Biochemist: The target is molybdopterin synthase subunit MoaE from Methanothrix: MISDSEIDLEEILGRSINPDYGAVVAFIGVVRADPGVLGMEVEAYDEAALEELKRIKEEAIARFGLSFVDVVHRKGRLLLGEVIVAVVCASSHRKEAFQACEYVIDELKRRVPMWKKELTEEGGRWVKGDA

The starting design is a 92-residue minibinder: QAEIRVRKRDRRTGDRLEVIIWVRLSPTEAFNAMATVDLETGEAEAESNRPDVDVSPLEALVRLLAEEDGEEGEVVLREGNPTLEALLRALQ

Computed backbone of the complex, before any changes:
């Protein structure tokens, strides 16, 4: 999902707790307070980004045999310390959950049409490594 | 399956146009780029999250878009479009 609203970590993690699942692994990305950074703006091609996220989740399920996967990514303007992204993966055993979580976040950063701009007193600056 | 999406953004420093670009090569291969054009000189620069790919061919696309009227807009180039096919060959 791509959201203009703050990510509710309790809600996302709560859905991953189930006696039919085993291990749960989550990745949480936040806006860092790097020198000169006041915040972040995230732009997305919403329709294409949702399609790519769906494909990435389906790939992770197929590759690692997941019981559960969820991805919520912010868009719009974010303050320092706000959660940018949450990736939650659950599977019978911890190795697959770790591998899937790494796969999902890596593919998201590589493939999903989202652009991150750091906000500074001097204006915005595109973040190349996180695009 | 292949496509390129381009969106013009508001100018931020006078005579510059910023453009965000998404390139999808296949169902599992895609990348993001950002380009700027100096509207006085016509000089364009493109950067991406794929340092292993030469994205300079996207600079020609961005220069063409900078010549069009309109301040904002989205352009989608899909399979069958001659411009897309030329850009995909140049990016490889």
């Amino acid at each position: 999902m791509i959201s203009d609203s703050e990510i509710d970590l309790e809600e996302i993690l709560g859905r991953s707790i189930n006696p039919d699942y085993g291990a749960v692994v989550a990745f949480i990305g936040v806006v860092r307070a790097d020198p000169g950074v006041l915040g972040m703006e995230v732009e997305a091609y919403d329709e294409a980004a949702l399609e790519e996220l769906k494909r990435i989740k389906e790939e992770a399920i197929a590759r690692f045999g997941l019981s559960f996967v969820d991805v919520v990514h912010r868009k719009g303007r974010l303050l320092l310390g706000e959660v940018i992204v949450a990736v939650v993966c659950a599977s019978s055993h911890r190795k697959e959950a770790f591998q899937a979580c790494e796969y999902v976040i890596d593919e998201l950063k590589r493939r999903v049409p989202m652009w991150k701009k750091e906000l500074t007193e001097e204006g915005g600056r595109w973040v190349k490594g996180d695009a | 399956q292949a496509e390129i999406r381009v969106r013009k953004r508001d100018r931020r420093t006078g005579d510059r146009l910023e453009v965000i670009i998404w390139v999808r090569l296949s169902p599992t291969e895609a990348f993001n780029a950002m380009a700027t054009v100096d509207l006085e000189t016509g000089e364009a620069e493109a950067e991406s999250n794929r340092p292993d790919v030469d994205v300079s061919p996207l600079e020609a696309l961005v220069r063409l878009l900078a010549e069009e009227d309109g301040e904002e807009g989205e352009v989608v180039l899909r399979e069958g479009n001659p411009t897309l096919e030329a850009l995909l060959r140049a990016l490889q």

Where do they meet?

Structural biologist: The binder's strands lie against target strand residues E43, W115, K117 and W126, and nearby Y45 and P113. The site extends to target helices bearing E52, R110 and R111. Every structure and binding outcome here is computed, not measured.

Biochemist: In the first round, would R24K in the binder likely compromise its hold on the target?

Structural biologist: Unlikely; the predicted hold stays about the same. On strand 2, lysine keeps arginine's salt bridge to target E52 and its proximity to target R55, so either positive side chain seems to serve. We keep the starting design.

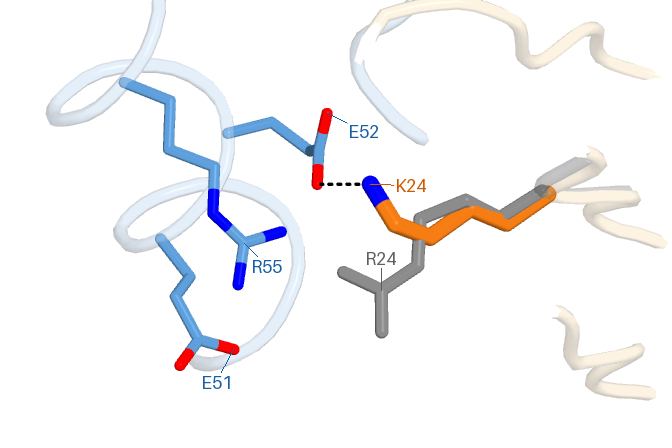
R24K near target E51, E52 and R55, with the old side chain gray, the new one orange and target residues blue. In every panel, a dashed line is a polar contact in that particular model; the text follows the consensus of the predictions, so the two can differ.

Biochemist: Does R7L+R9H+I21W bind about as well as the best design so far?

Structural biologist: No, it is predicted to bind far worse, with no reliable placement. Binder R7 on strand 1 and R9 in the following loop both formed salt bridges with target E43, while I21 only grazed target W115. Losing that charge pairing may matter, but the mutations cannot be separated.

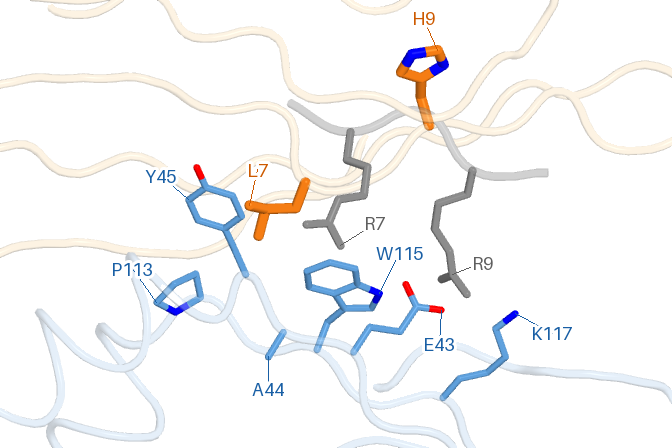
R7L and R9H near target E43, Y45, W115 and K117.

Biochemist: Is E47I likely to harm binding?

Structural biologist: No, it is likely neutral, and is not kept. On strand 4, glutamate rested against target W126 and K128, pairing with the lysine's charge. Isoleucine makes no lasting contact, so those interactions appear dispensable.

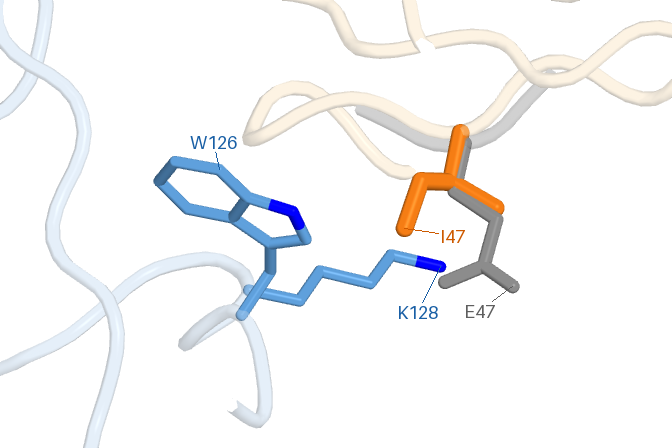
E47I beside target W126 and K128.

Biochemist: Would E29M+A30V+E74T be a gain or a loss?

Structural biologist: A predicted loss, and the docking becomes uncertain. On strand 3, binder E29 paired with target R110 and A30 nestled against target R111; binder E74 touched target Y45. Valine might crowd alanine's spot, but any of the three could be responsible.

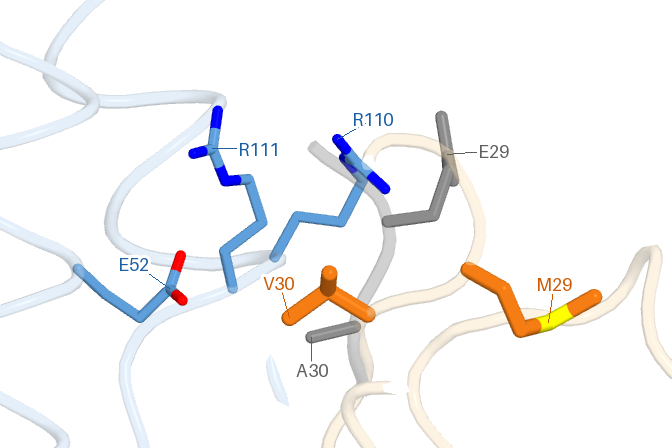
E29M and A30V near target E52, R110 and R111.

Biochemist: Would R5Y weaken the hold?

Structural biologist: Unlikely; the hold is predicted to tighten, making this the best design so far. On strand 1, arginine lay against target Y45 and A48. Tyrosine touches target Y45 and W115, plausibly a better match for those aromatic rings. Binder E3 gains a hydrogen bond to target Y45 and binder I21 a backbone one to target W115, although binder V6, R7 and E74 lose contacts with Y45.

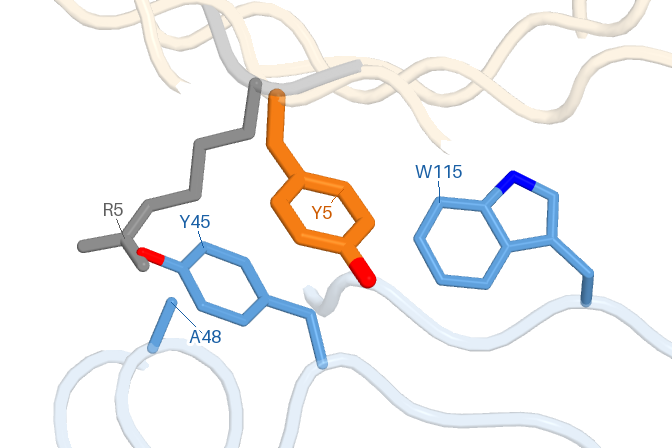
R5Y among target Y45, A48 and W115.

Biochemist: True or false: adding E29W leaves binding about equal?

Structural biologist: True, as modelled, so we keep glutamate. Tryptophan finds no steady partner, and both the salt bridge and binder T28's backbone hydrogen bond to target R110 disappear. Neither seems essential.

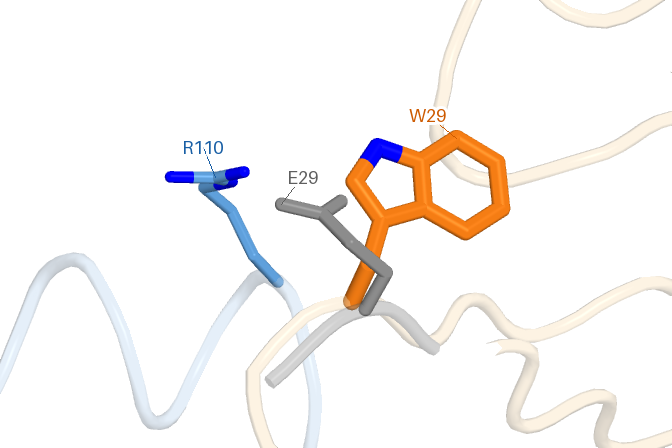
E29W beside target R110.

Biochemist: Is W22F likely to be harmful?

Structural biologist: Yes, the predicted harm is large. On strand 2, tryptophan sits among target Y45, A48, E52, P113 and W115 and hydrogen-bonds to the backbone of target R111. Phenylalanine touches the same five residues but lacks the indole NH. That lost bond, perhaps with the smaller ring, probably explains the drop.

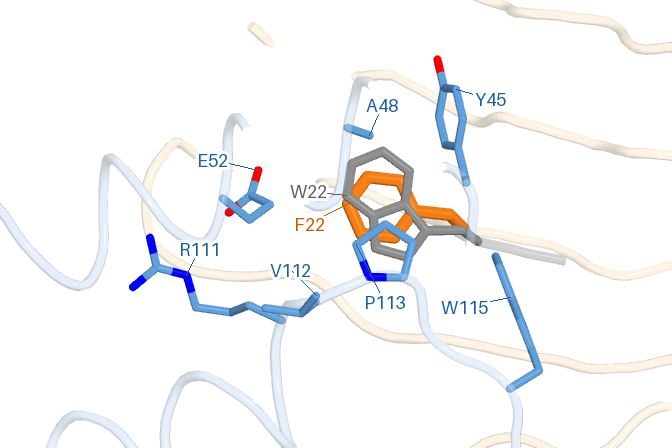
W22F among target Y45, A48, E52, R111, P113 and W115.

Biochemist: Is R24E a gain or a loss?

Structural biologist: A large predicted loss, with no dependable pose. Arginine paired with target E52, and glutamate would put a negative charge near both that residue and target E51. Since lysine was tolerated, the sign of the charge seems decisive, despite target R55 nearby.

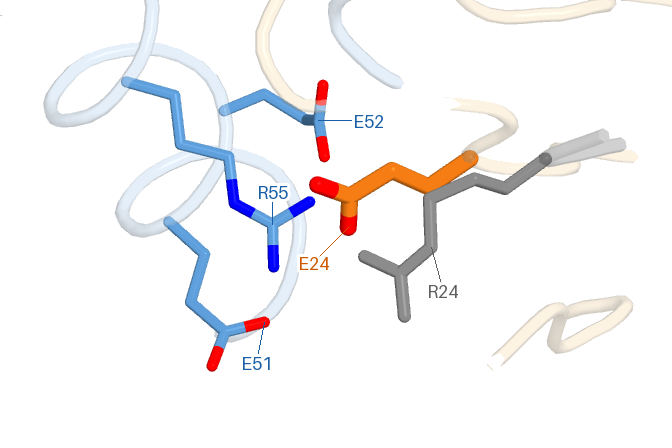
R24E laid onto the earlier design's pose, near target E51, E52 and R55.

Biochemist: Would Y5F+A30L+F31L compromise the hold?

Structural biologist: Yes, probably severely, and the binder cannot be placed with confidence. Binder Y5 loses its hydroxyl, A30 grows where it met target R111, and F31, which only brushed target R110, loses its ring. Crowding at position 30 is again a suspect, though unproven.

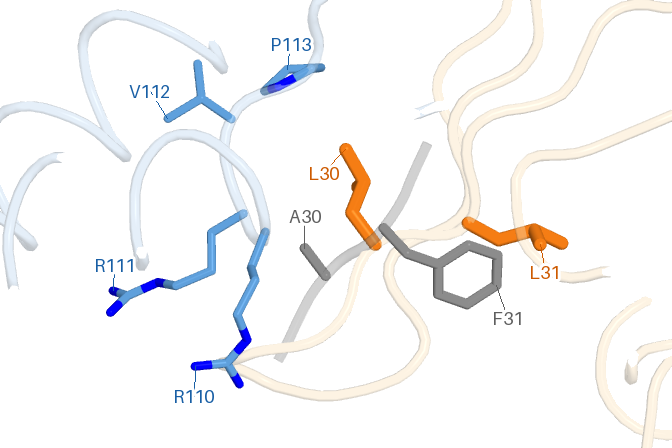
A30L and F31L near target R110, R111, V112 and P113.

Biochemist: Does A2V+I20P+E79L match the best design so far?

Structural biologist: No, it is predicted to bind worse. Binder loop positions 2 and 79 have no steady target contact before or after. On strand 2, I20 touched target E43, W115 and W126; proline keeps W115 and adds a backbone hydrogen bond to target Y45. Binder E3 and Y5 also lose contacts, but no single mutation can be blamed.

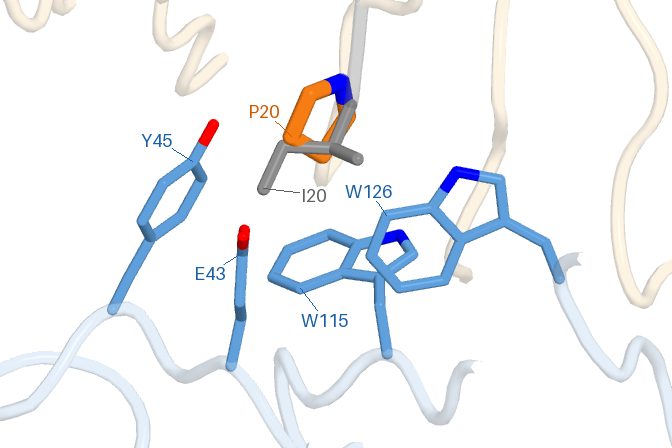
I20P near target E43, Y45, W115 and W126.

Biochemist: Is I20P+N49D likely to hurt?

Structural biologist: No, it is likely neutral, and neither mutation is kept. Proline touches only target W115. Binder loop residue N49 hydrogen-bonded to the backbone of target K109 and R110, whereas aspartate merely skims target K109 and G129. The contacts don't explain the tolerance, but proline alone may not account for the previous round.

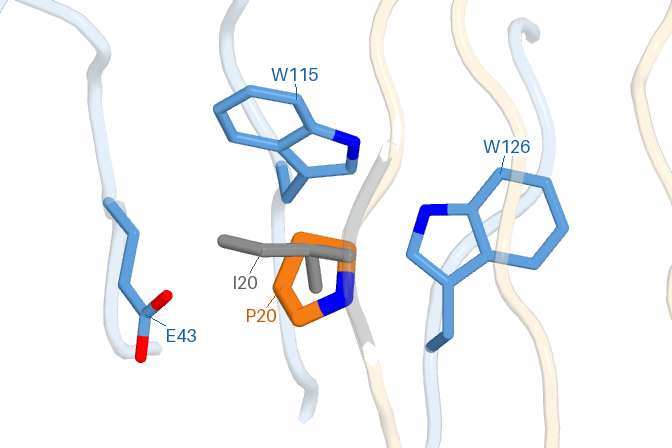
I20P near target E43, W115 and W126.

Biochemist: Would A33G be a gain or a loss?

Structural biologist: A large computed loss, leaving no trustworthy pose. On strand 3, alanine's backbone hydrogen-bonded to target W115. Glycine could make that bond too, so I infer that its flexibility, or the missing methyl group, unsettles the strand.

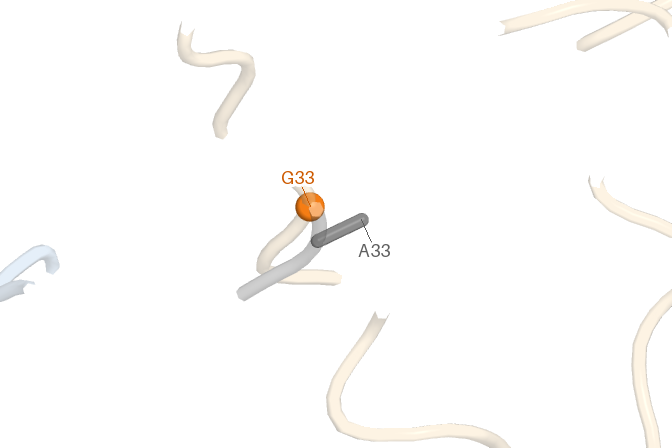
A33G, with no target residue close enough to be drawn.

Biochemist: Would I20L loosen the hold?

Structural biologist: Unlikely; the hold would probably tighten, so leucine joins the best design so far. It touches target E43, W115 and W126, just as isoleucine did, while binder R7 gains a hydrogen bond to the backbone of target A44. Branching farther from the backbone may fit this surface better.

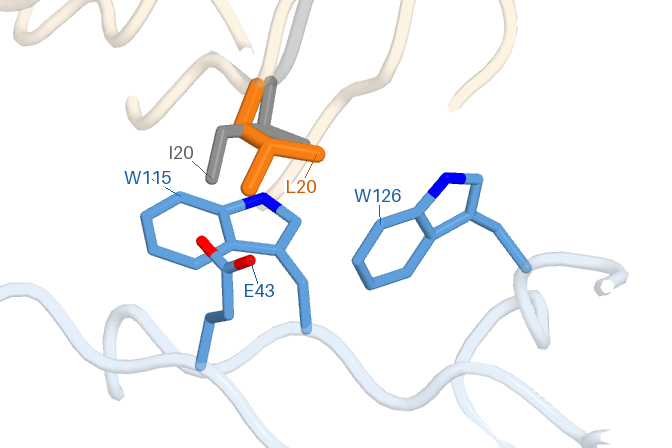
I20L against target E43, W115 and W126.

Biochemist: True or false: Y5L binds about equally well?

Structural biologist: False; it is predicted to bind worse. Leucine keeps target Y45 but no longer reaches target W115, and the hydrogen bonds from binder E3 and I21 that arrived with tyrosine vanish. Hydrophobicity alone seems insufficient; the ring's shape and reach may matter.

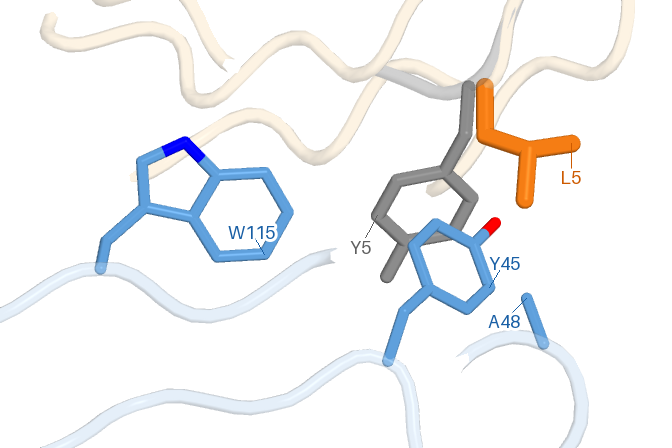
Y5L near target Y45, A48 and W115.

Biochemist: Is E3P+E18R+E47Q likely to be harmful?

Structural biologist: Yes, likely harmful. Proline removes binder E3's hydrogen bond to target Y45, and Q47 only grazes target K128. On strand 2, E18 paired with target K117 and hydrogen-bonded to target W126; arginine just rests against W126. A positive charge near K117 is plausibly unfavorable, but is not tested alone.

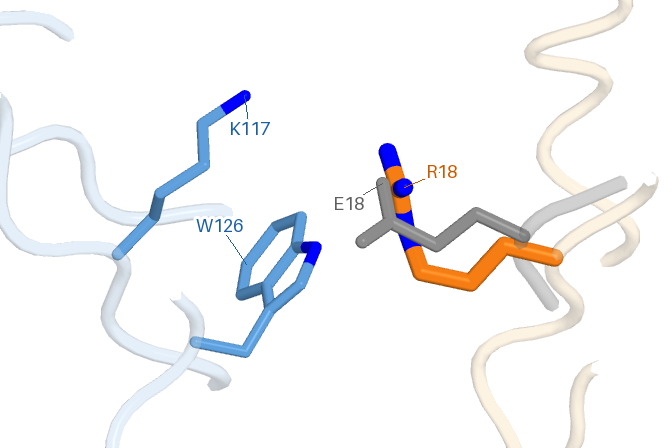
E18R beside target K117 and W126.

Biochemist: Would V6M+R9H be a gain or a loss?

Structural biologist: A predicted gain, and both are carried forward. Neither residue at binder position 6 contacts the target steadily. Histidine trades R9's salt bridge with target E43 for a hydrogen bond, touches target W126, and removes a positive charge near target K117. That relief may help, though the credit is shared. R9H also appeared in round two, so its effect may depend on its companions.

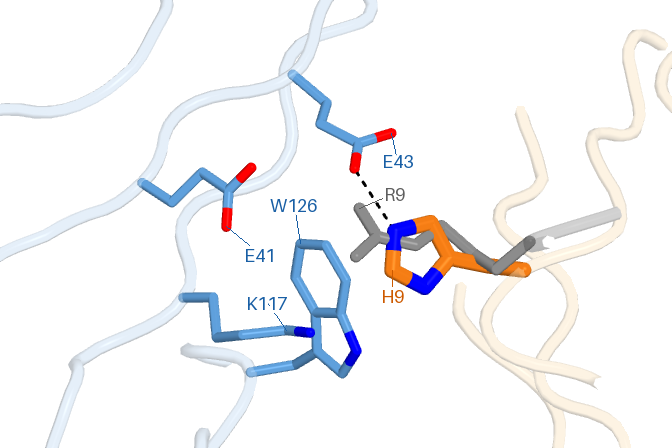
R9H near target E41, E43, K117 and W126.

Biochemist: Would going back with L20I compromise the hold?

Structural biologist: Yes, the predicted hold weakens, so leucine stays. Both side chains touch target E43, W115 and W126, so the contacts don't explain it, but the preference for leucine holds in both directions.

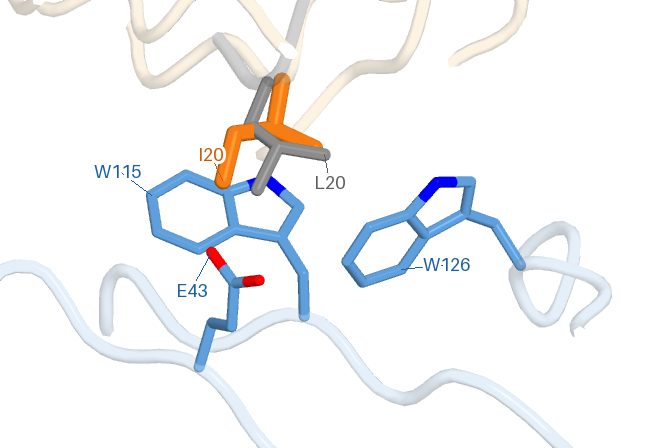
L20I against target E43, W115 and W126.

Biochemist: Does R7P+M34R bind about as well as the best design so far?

Structural biologist: No, far worse in the prediction. Proline touches target W115 but gives up R7's salt bridge to target E43 and hydrogen bond to target A44, and may distort strand 1. On strand 3, M34 lay against target W126, which arginine hardly reaches. Binder H9 also loses its bond to E43. Either mutation could be responsible.

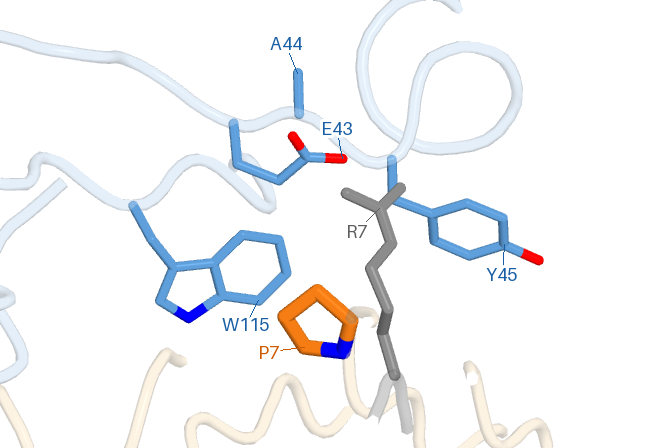
R7P near target E43, A44, Y45 and W115.

Biochemist: Is E29D+N32M+A46L likely to harm binding?

Structural biologist: No, it is likely beneficial, and all three are kept. Binder D29 preserves the salt bridge with target R110, and position 46 stays out of steady contact. On strand 3, N32 hydrogen-bonded to the backbone of target V112 and touched target W115; methionine instead lies against target V112, P113 and W115. That broader nonpolar contact is a plausible contributor, though not isolated.

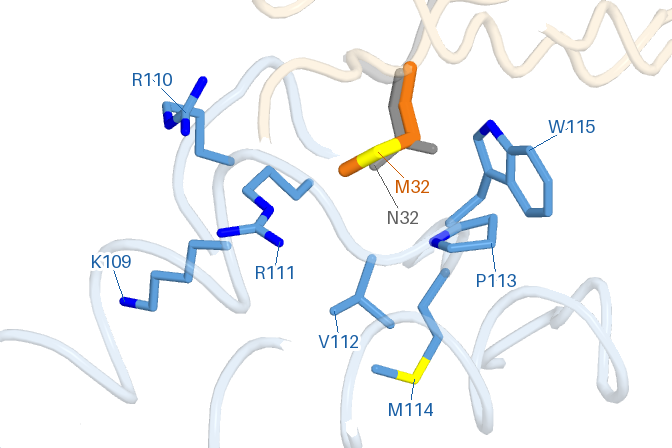
N32M near target V112, P113, M114 and W115.

Biochemist: Which design is best overall?

Structural biologist: That last one, carrying R5Y+V6M+R9H+I20L+E29D+N32M+A46L. It is predicted to bind far better than the start, with a confidently modelled interface.

Its sequence is: QAEIYMRKHDRRTGDRLEVLIWVRLSPTDAFMAMATVDLETGEAELESNRPDVDVSPLEALVRLLAEEDGEEGEVVLREGNPTLEALLRALQ

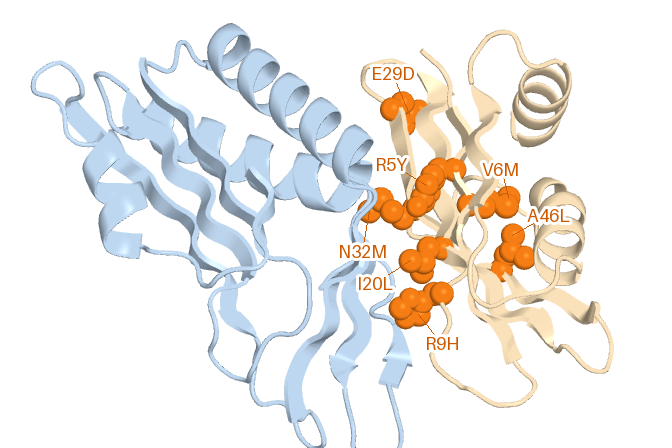
The final complex, with the target pale blue, the binder pale orange and side chains that differ from the start as orange spheres.

Biochemist: So what does this target want from a binder?

Structural biologist: The predictions favor aromatic and nonpolar side chains around target Y45, P113, W115 and W126. The clearest preferences are tryptophan at binder position 22, which also bonds to the backbone of target R111, tyrosine at 5, and leucine over isoleucine at 20. They also favor a positive charge at 24, facing target E52, and alanine over glycine at 33, where the backbone meets target W115.

Combined mutations give weaker support to binder R7 and H9 near target E43, E18 near target K117, a small residue at 30, and methionine at 32 and 34. The salt bridges from binder positions 29 and 47 look optional. The changes to avoid are a negative charge at 24, phenylalanine at 22, leucine at 5 and glycine at 33.